Side-chain replacements in a minibinder designed against a Paracoccus phasin

The target, a phasin family protein from an unclassified Paracoccus (possibly a single domain of it), had the sequence: MTSKTTKPAAAKSAIQAGADAVQQPLAATREIAGNLGSALTDSGKAYYAGIMALGRTLGEFGRETLNEASEHLRQTMSAKNVREVAEMQAAYAQRRVDMSATHAKEFIDQAHDKSLDVIAPISGLLNKAA

The starting 80-residue minibinder had the sequence: NDDEEDEEIIKEKIKNQGKYLKEAIKELKEIAKNANGGGSIAVVLIFFFEIVVDEITFTITLIILIIIRKRRKKEEEEED

The two are predicted to dock like this:
């Protein structure tokens, strides 16, 4: 089975969309198009980096959640009486409410910071043009 | 009676755990409503996963409580 070559078309399309954004036929705008192309490229790099960072953060939230649950269950299995388990469960529930709220806040803050990274090259271009 | 007291403690803790989970779900819904755009879907999915893990953990904790209570009863019977 020979693998020809539908995947290179997808990669070429992404590259070509970036190149097409800067390849206008008007010679009078060549220098402005070059600056815009560089800003769009930098914004695209920031977009992909931001998506990867957010994905890593979601993975860390999942790992932390599973680790906390595992530690709680290990401690509960070592308990000697019902009162010890009840105390451990109450502490776990409080920590989990706090953890989940922190995870949501951290994700939203990081998403906001990464969005600023995406627009920064374009904002710099507009300031120079002014 | 110690057995009746333990049973009431277990029931009270089940009720308190249910209250904590409902409060956590309520807070998470408020945070998701305040999230902008597509970020709210990701926040909702994160919280759904975390709530499911917490429900499973609570169920396993109840099983452990039952095992501990039955072990105590068996030990009392063997001691006469």
């Amino acid at each position: 089975m020979t693998s020809k070559t539908t995947k290179p078309a997808a990669a070429k399309s992404a590259i070509q969309a970036g190149a097409d954004a800067v390849q206008q036929p008007l010679a009078a705008t060549r220098e402005i198009a070059g600056n815009l192309g560089s800003a769009l490229t930098d914004s695209g790099k920031a977009y992909y980096a931001g998506i990867m960072a957010l994905g890593r953060t979601l993975g860390e939230f999942g790992r932390e959640t599973l680790n906390e649950a595992s530690e709680h269950l290990r401690q509960t299995m070592s308990a000697k009486n019902v009162r010890e388990v009840a105390e451990m469960q109450a502490a776990y529930a409080q920590r989990r409410v706090d953890m989940s709220a922190t995870h949501a806040k951290e994700f939203i803050d990081q998403a906001h910071d990464k969005s600023l990274d995406v627009i920064a090259p374009i904002s710099g271009l507009l300031n120079k043009a002014a | 009676n110690d057995d009746e007291e333990d049973e009431e403690i277990i029931k009270e803790k089940i009720k308190n755990q249910g209250k904590y989970l409902k409060e956590a779900i309520k807070e998470l819904k408020e945070i998701a409503k305040n999230a902008n755009g597509g970020g709210s879907i990701a926040v909702v999915l994160i919280f759904f996963f975390e709530i499911v893990v917490d429900e499973i953990t609570f169920t396993i904790t109840l099983i452990i409580l039952i095992i501990i209570r039955k072990r105590r009863k068996k030990e009392e019977e063997e001691e006469d």

The site was largely helical and ran from L58 to A111 of the target. Hydrophobic patches lay around L58, F107 and I108 at one end and L73, V82 and V85 at the other, with the polar T65, Q89, R96, S100 and H103 between them. The binder's second helix lay along this surface, while its first helix reached V82, A86 and Q89. All structures and binding effects described here, however plausible, were computed rather than measured. A script chose the replacements, and each mutant was compared with the parent, the best design at that point.

1. The first mutant, G39V/I68M, was predicted to maintain affinity. At opposite ends of the second helix, V39 packed against the target's F107 and I108, where glycine had only grazed F107, and M68 kept the target's N81 while exchanging A79 for V85. The binder's I64 lost the target's M77, perhaps offsetting any gain. Neither replacement was retained.

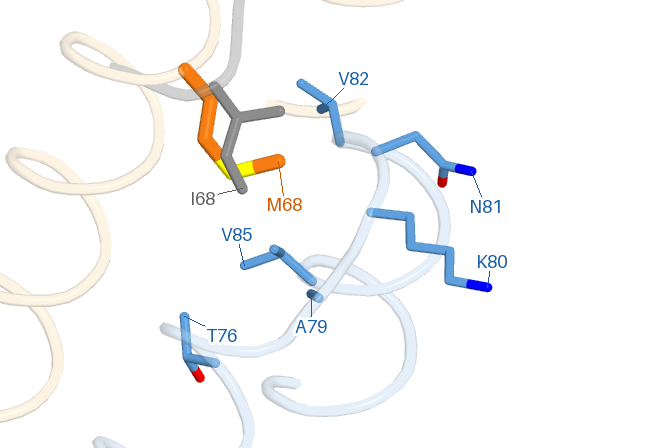
I68M is shown with target residues A79, N81, V82 and V85; in close-ups the old side chain is gray, the new one orange and the target's residues blue. Each close-up shows one of several predicted models, with close polar atoms joined by dashes; the discussion ignores those that don't recur across predictions.

2. Y20N/G39V was scored as a probably better binder and became the parent. The first helix's Y20 had only brushed the target's A93 and V97, and asparagine still brushed V97. V39 again supplied a hydrophobic surface for the target's F107, and the binder's R69 reached V82. Removing a bulky, little-used ring may have helped, but neither replacement was isolated.

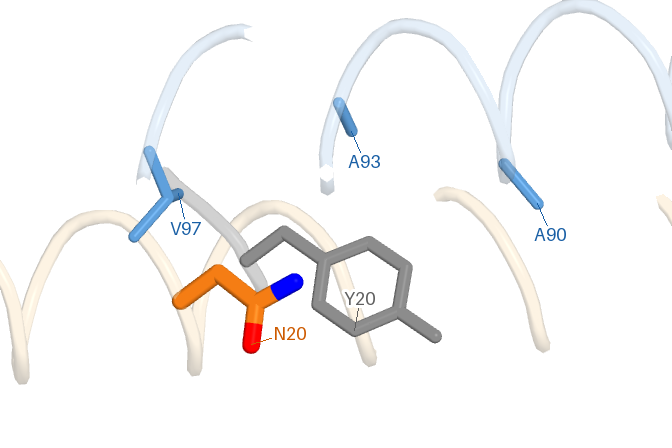
Y20N is shown with target residues A90, A93 and V97.

3. In terms of predicted binding, E5I/F47Y/T61I was inferior to the parent and was discarded. In the parent, E5 of the first helix formed a salt bridge with the target's R83, while on the second helix F47 lay against S100 and A104, and T61 hydrogen-bonded to H72 and Q89. Isoleucine can make neither polar interaction, but the mutant could not be placed reliably, so the cause remained uncertain.

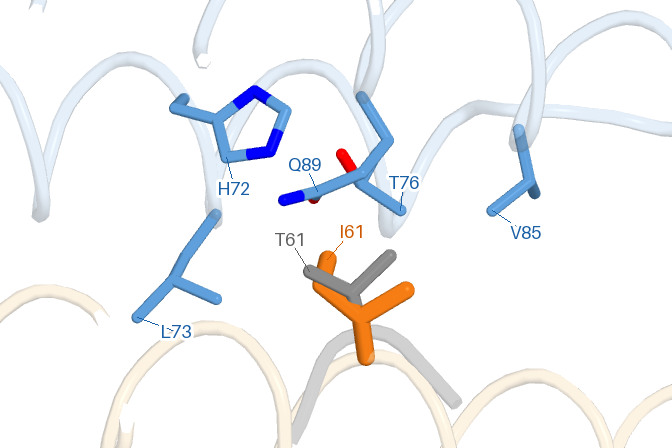
T61I is shown with target residues H72, L73 and Q89.

4. For I31F/S40A, the finding was that modelled binding held steady. The larger F31, on the first helix, rested on the target's I108, which isoleucine had scarcely reached, but the binder's V39 lost F107. Position 40, on the second helix, made no lasting contact with either side chain. The parent was kept.

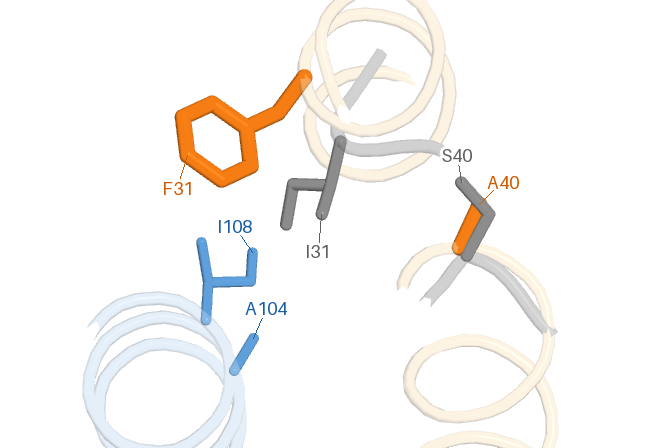
I31F and S40A are shown with target residues A104 and I108.

5. When D54Q/L65F was modelled, the complex was destabilized, and the mutant was set aside. Midway along the second helix, D54 had paired with the target's R96 and hydrogen-bonded to Y92; farther on, L65 had fitted against V82 and V85. Glutamine removed the charge, and a rigid phenyl ring may have crowded the valines, but no dependable model emerged to distinguish these effects.

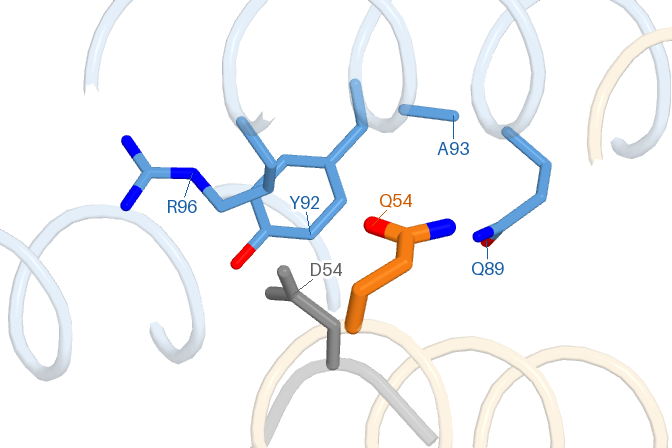
D54Q is shown with target residues Y92 and R96.

6. With K13L/N34K/T57V, predicted affinity improved greatly, and this mutant became the parent. On the second helix, valine replaced threonine's hydroxyl with a methyl group, keeping the target's L73 and Y92 and adding A69. On the first helix, L13 packed on the target's A86 and Q89 rather than A86 and A90, and the binder's I9 gained V82 and R83. Position 34 stayed clear of the target. Better hydrophobic packing plausibly outweighed the lost hydrogen bond from the binder's T61 to H72, although the credit could not be divided.

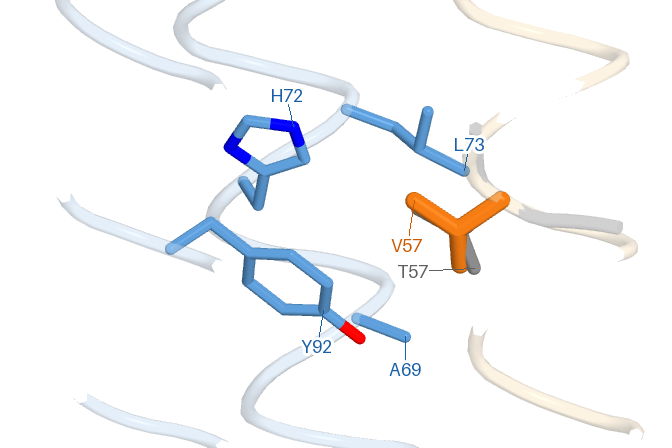
T57V is shown with target residues A69, L73 and Y92.

7. E50A/F58L/I68L, all on the second helix, was judged a probably far worse binder and was rejected. E50 had hydrogen-bonded to the target's T65, S100 and H103 and formed a salt bridge with R96; alanine, short and nonpolar, merely grazed R96 and S100. L58 lost the target's Q89, and L68 touched N81 only lightly. Emptying the polar site was a likely, though unproven, cause.

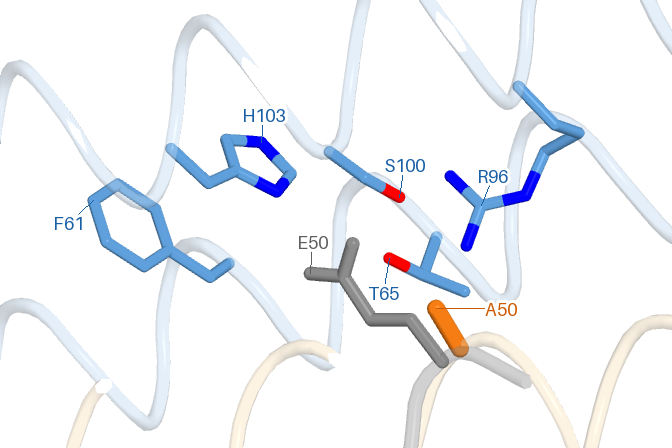
E50A is shown with target residues T65, R96, S100 and H103.

8. As a binder, E50K/D54K was expected to be far inferior to the parent and was not kept. Neither lysine held on to the target, whereas the acids had shared its R96. The binder shifted, and its V39, A42 and V43 lost A111, F107 and I108, respectively. Two positive charges together near the target's arginine presumably disfavored the original arrangement.

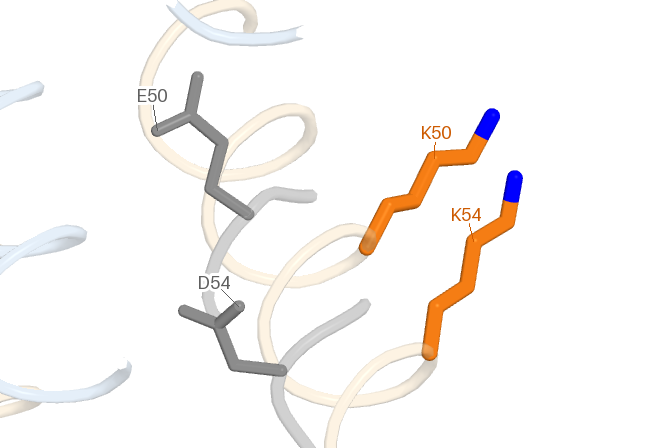
E50K and D54K are shown with the old binder laid onto the new pose, no target residue being close enough to draw.

9. The result for A42G/L65M, both on the second helix, was that computed binding held steady. Without alanine's methyl group, position 42 only skimmed the target's F107, while flexible methionine preserved leucine's contacts with V82 and V85. Packing gained elsewhere, including the binder's F47 on A104, brought no net advantage, and the parent stood.

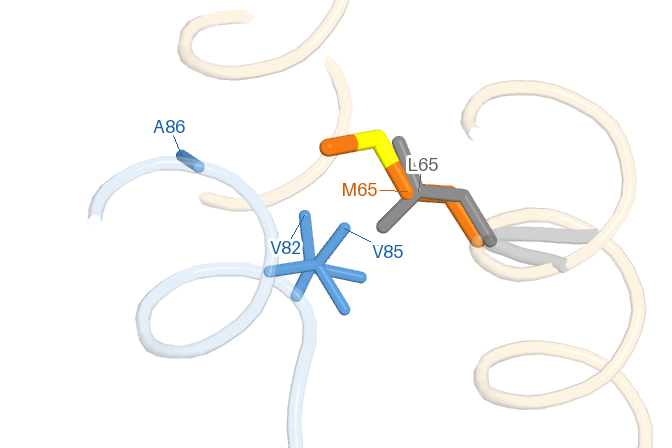
L65M is shown with target residues V82, V85 and A86.

10. When E5V/D54K/V57P was modelled, the complex was severely destabilized, and the mutant was dropped. The replacements removed the acidic partners of the target's R83 and R96 and put proline where valine had met A69, L73 and Y92. Proline may have distorted the second helix, and lysine may have been repelled by R96, but no trustworthy placement was obtained.

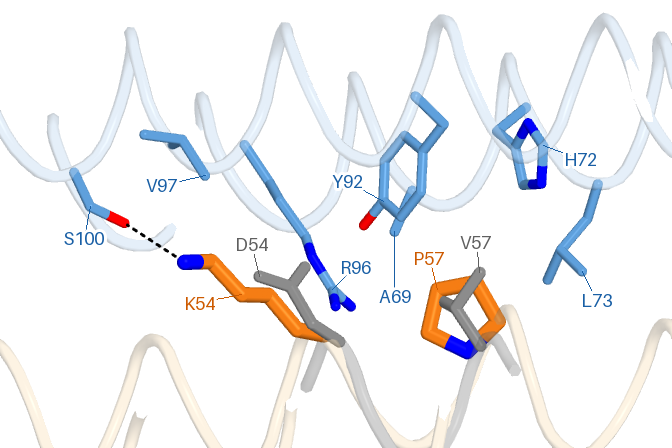
V57P and D54K are shown with target residues A69, L73, Y92 and R96.

11. E50R/R69K maintained predicted affinity and did not displace the parent. R50 gave up glutamate's polar network but packed on the target's V97 and S100. Near the end of the same helix, K69 kept the target's V82, and the binder's R71 hydrogen-bonded to the backbone of A79. A positive charge at position 50 was thus tolerated with D54 present, perhaps because arginine found alternative packing.

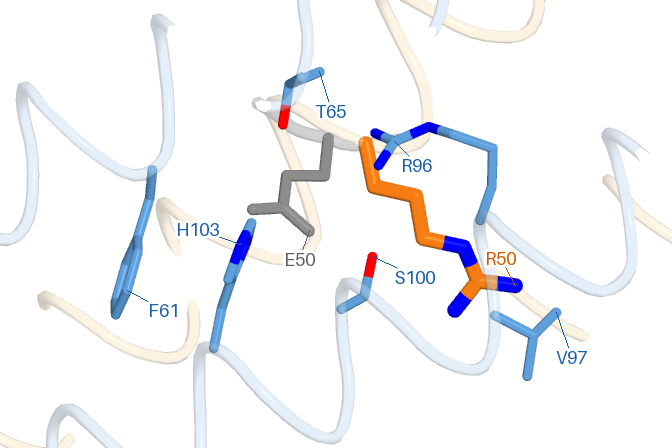
E50R is shown with target residues R96, V97 and S100.

12. A42I/E50Q/V57E, all on the second helix, was rated a probably neutral change and was not adopted. I42 added the target's L58 to its contact with F107. Uncharged Q50 hydrogen-bonded to the target's T65, R96 and H103, apparently standing in for glutamate. E57 lost A69 but still packed on L73 and Y92, and its carboxylate found hydrogen-bond partners in the target's H72 and Q89.

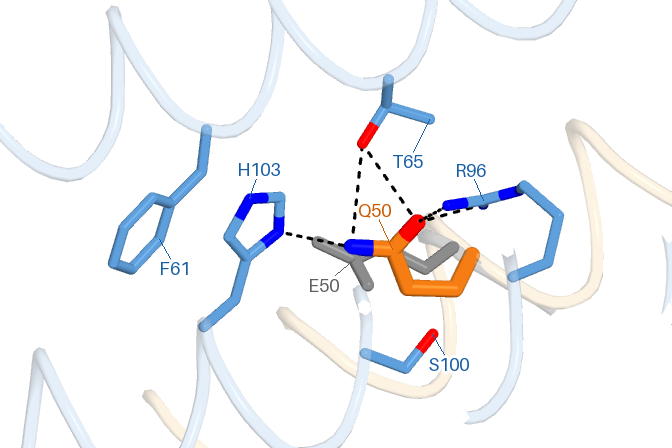
E50Q is shown with target residues T65, R96, S100 and H103.

13. In predicted binding, I9R/R69E was inferior to the parent and was discarded. R9, on the first helix, still packed on the target's V82 and R83, but brought a positive charge close to R83. On the second helix, E69 retained only a glancing contact with V82. Repulsion and poorer coverage of this valine could each have contributed.

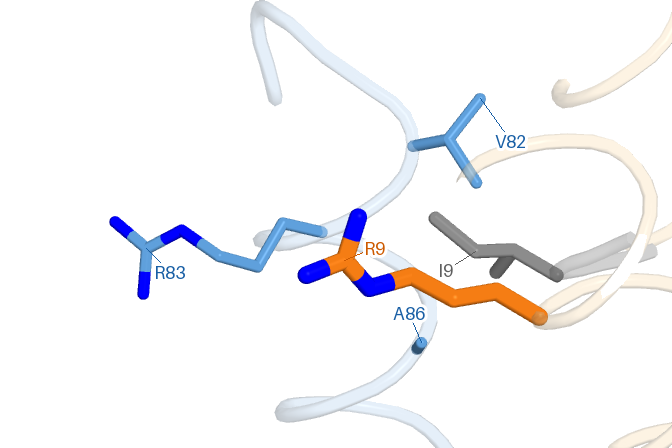
I9R is shown with target residues V82, R83 and A86.

14. For E50D/D54I/I60Y, all on the second helix, modelled binding held steady and the parent remained. The shorter D50 lost the target's H103 but kept its bonds to T65, S100 and R96. I54 packed on R96 without aspartate's salt bridge or hydrogen bond to Y92, and Y60 covered L73 as isoleucine had. An acid at position 54 therefore seemed dispensable, at least while position 50 supplied one.

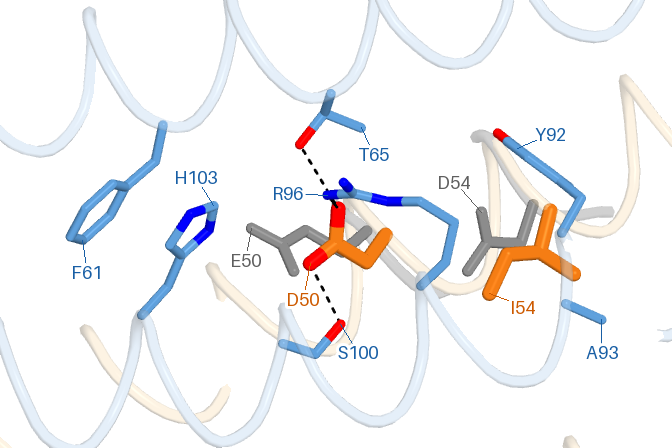
E50D and D54I are shown with target residues T65, Y92, R96, S100 and H103.

15. When E5P/F49E was modelled, the stability of the complex was essentially unaffected. P5, early in the first helix, lost the salt bridge to the target's R83, and E49, on the second, lost phenylalanine's contact with T65. Neither interaction appeared essential, although new contacts, including a hydrogen bond from the binder's Q17 to Q89, may have compensated. The mutant was not carried forward.

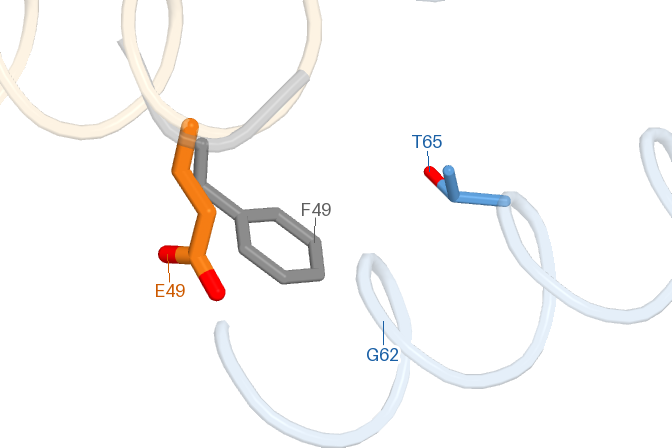
F49E is shown with target residues G62 and T65.

16. F49N/L65T, on the second helix, also maintained predicted affinity, leaving the parent in place. N49 no longer reached the target's T65, and the smaller threonine at binder position 65 kept V82 but lost V85. The binder's V53 and V57 also lost L66 and A69, respectively. The contacts did not explain why this thinner packing carried no evident cost.

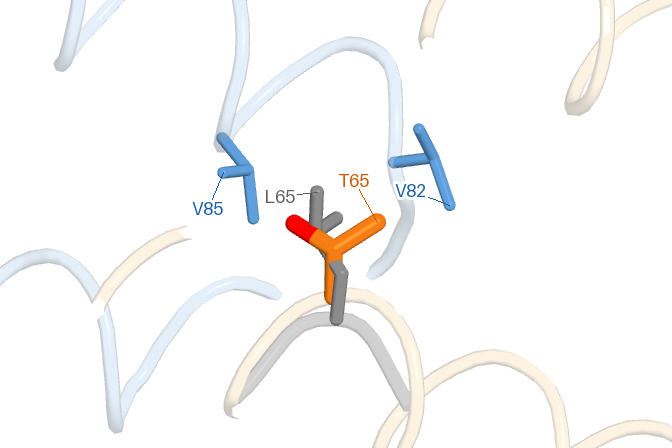
L65T is shown with target residues V82 and V85.

17. F47Y/F58V, both on the second helix, was classed as a probably neutral change and was not retained. Y47 packed on the target's A104, whereas phenylalanine had lain on S100. The smaller V58 largely withdrew from the target's Q89, but the binder's T61 gained packing there. Tyrosine at position 47 thus appeared tolerable in this setting.

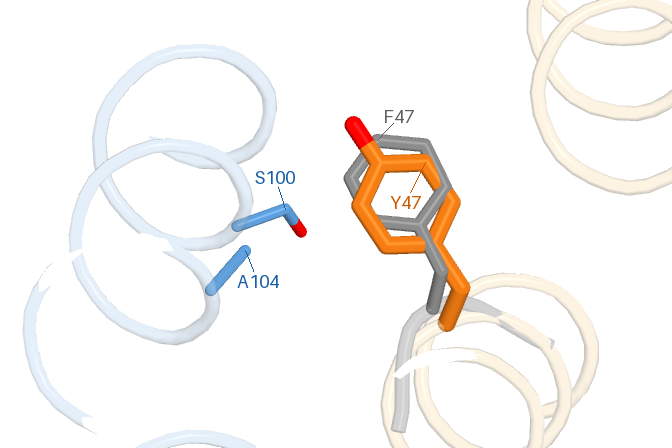
F47Y is shown with target residues S100 and A104.

18. In terms of predicted binding, N20A/F47Y was superior to the parent and replaced it. Y47 packed on the target's S100 and A104, and its hydroxyl, absent from phenylalanine, could account for a new hydrogen bond to the backbone of A101. A20 only brushed the target's A93 and V97, but the first helix gained contacts from Q17 to Q89, E23 to V97 and I31 to A101, while the binder's D54 lost its bond to Y92. Small, helix-favoring alanine may have helped that helix settle, although neither replacement was tested alone.

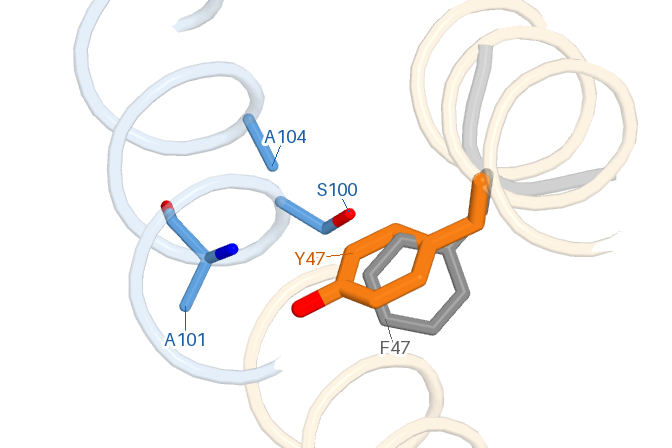
F47Y is shown with target residues S100, A101 and A104.

The best design overall carried K13L/Y20A/N34K/G39V/F47Y/T57V relative to the start. It was predicted to bind far better, with a confidently modelled interface, and had the sequence: NDDEEDEEIIKELIKNQGKALKEAIKELKEIAKKANGGVSIAVVLIYFFEIVVDEIVFTITLIILIIIRKRRKKEEEEED

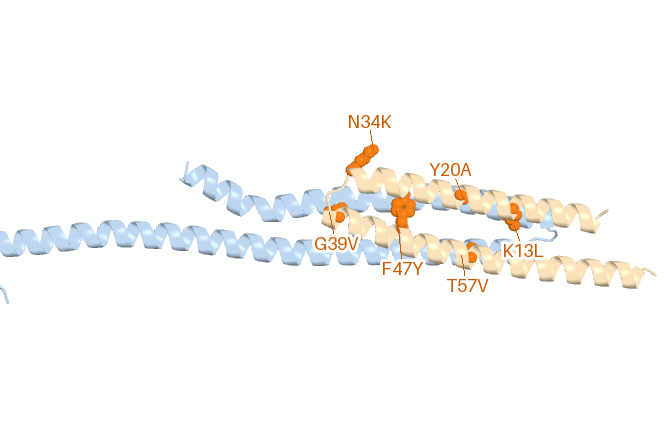
The final complex is shown with the target in pale blue, the binder in pale orange and the side chains that differ from the start as orange spheres.

The predictions favored a binder that covered both hydrophobic ends of the site. At one end, the binder's V39, A42, V43 and I46 covered the target's L58, F61, F107 and I108. Toward the other, the binder's V57, I60, I64 and L65 met L73, M77, V82 and V85, with I9 and L13 adding aliphatic packing around V82 and A86. In the polar middle, the models favored a side chain at binder position 50 able to engage the target's R96 or S100: glutamate served, and aspartate, glutamine and arginine were tolerated. The best design also had aspartate at 54 facing R96, glutamine at 17 and threonine at 61 bonding to Q89, and tyrosine at 47 paired with a small residue at 20. Binder positions 5 and 49 appeared permissive.

The predictions argued against alanine or lysine at binder position 50, lysine at 54, proline at 57 and arginine at 9 beside the target's R83, and more tentatively against isoleucine at 61 and the pairing of glutamine at 54 with phenylalanine at 65. Because every mutant combined replacements, these preferences applied most securely to the combinations modelled.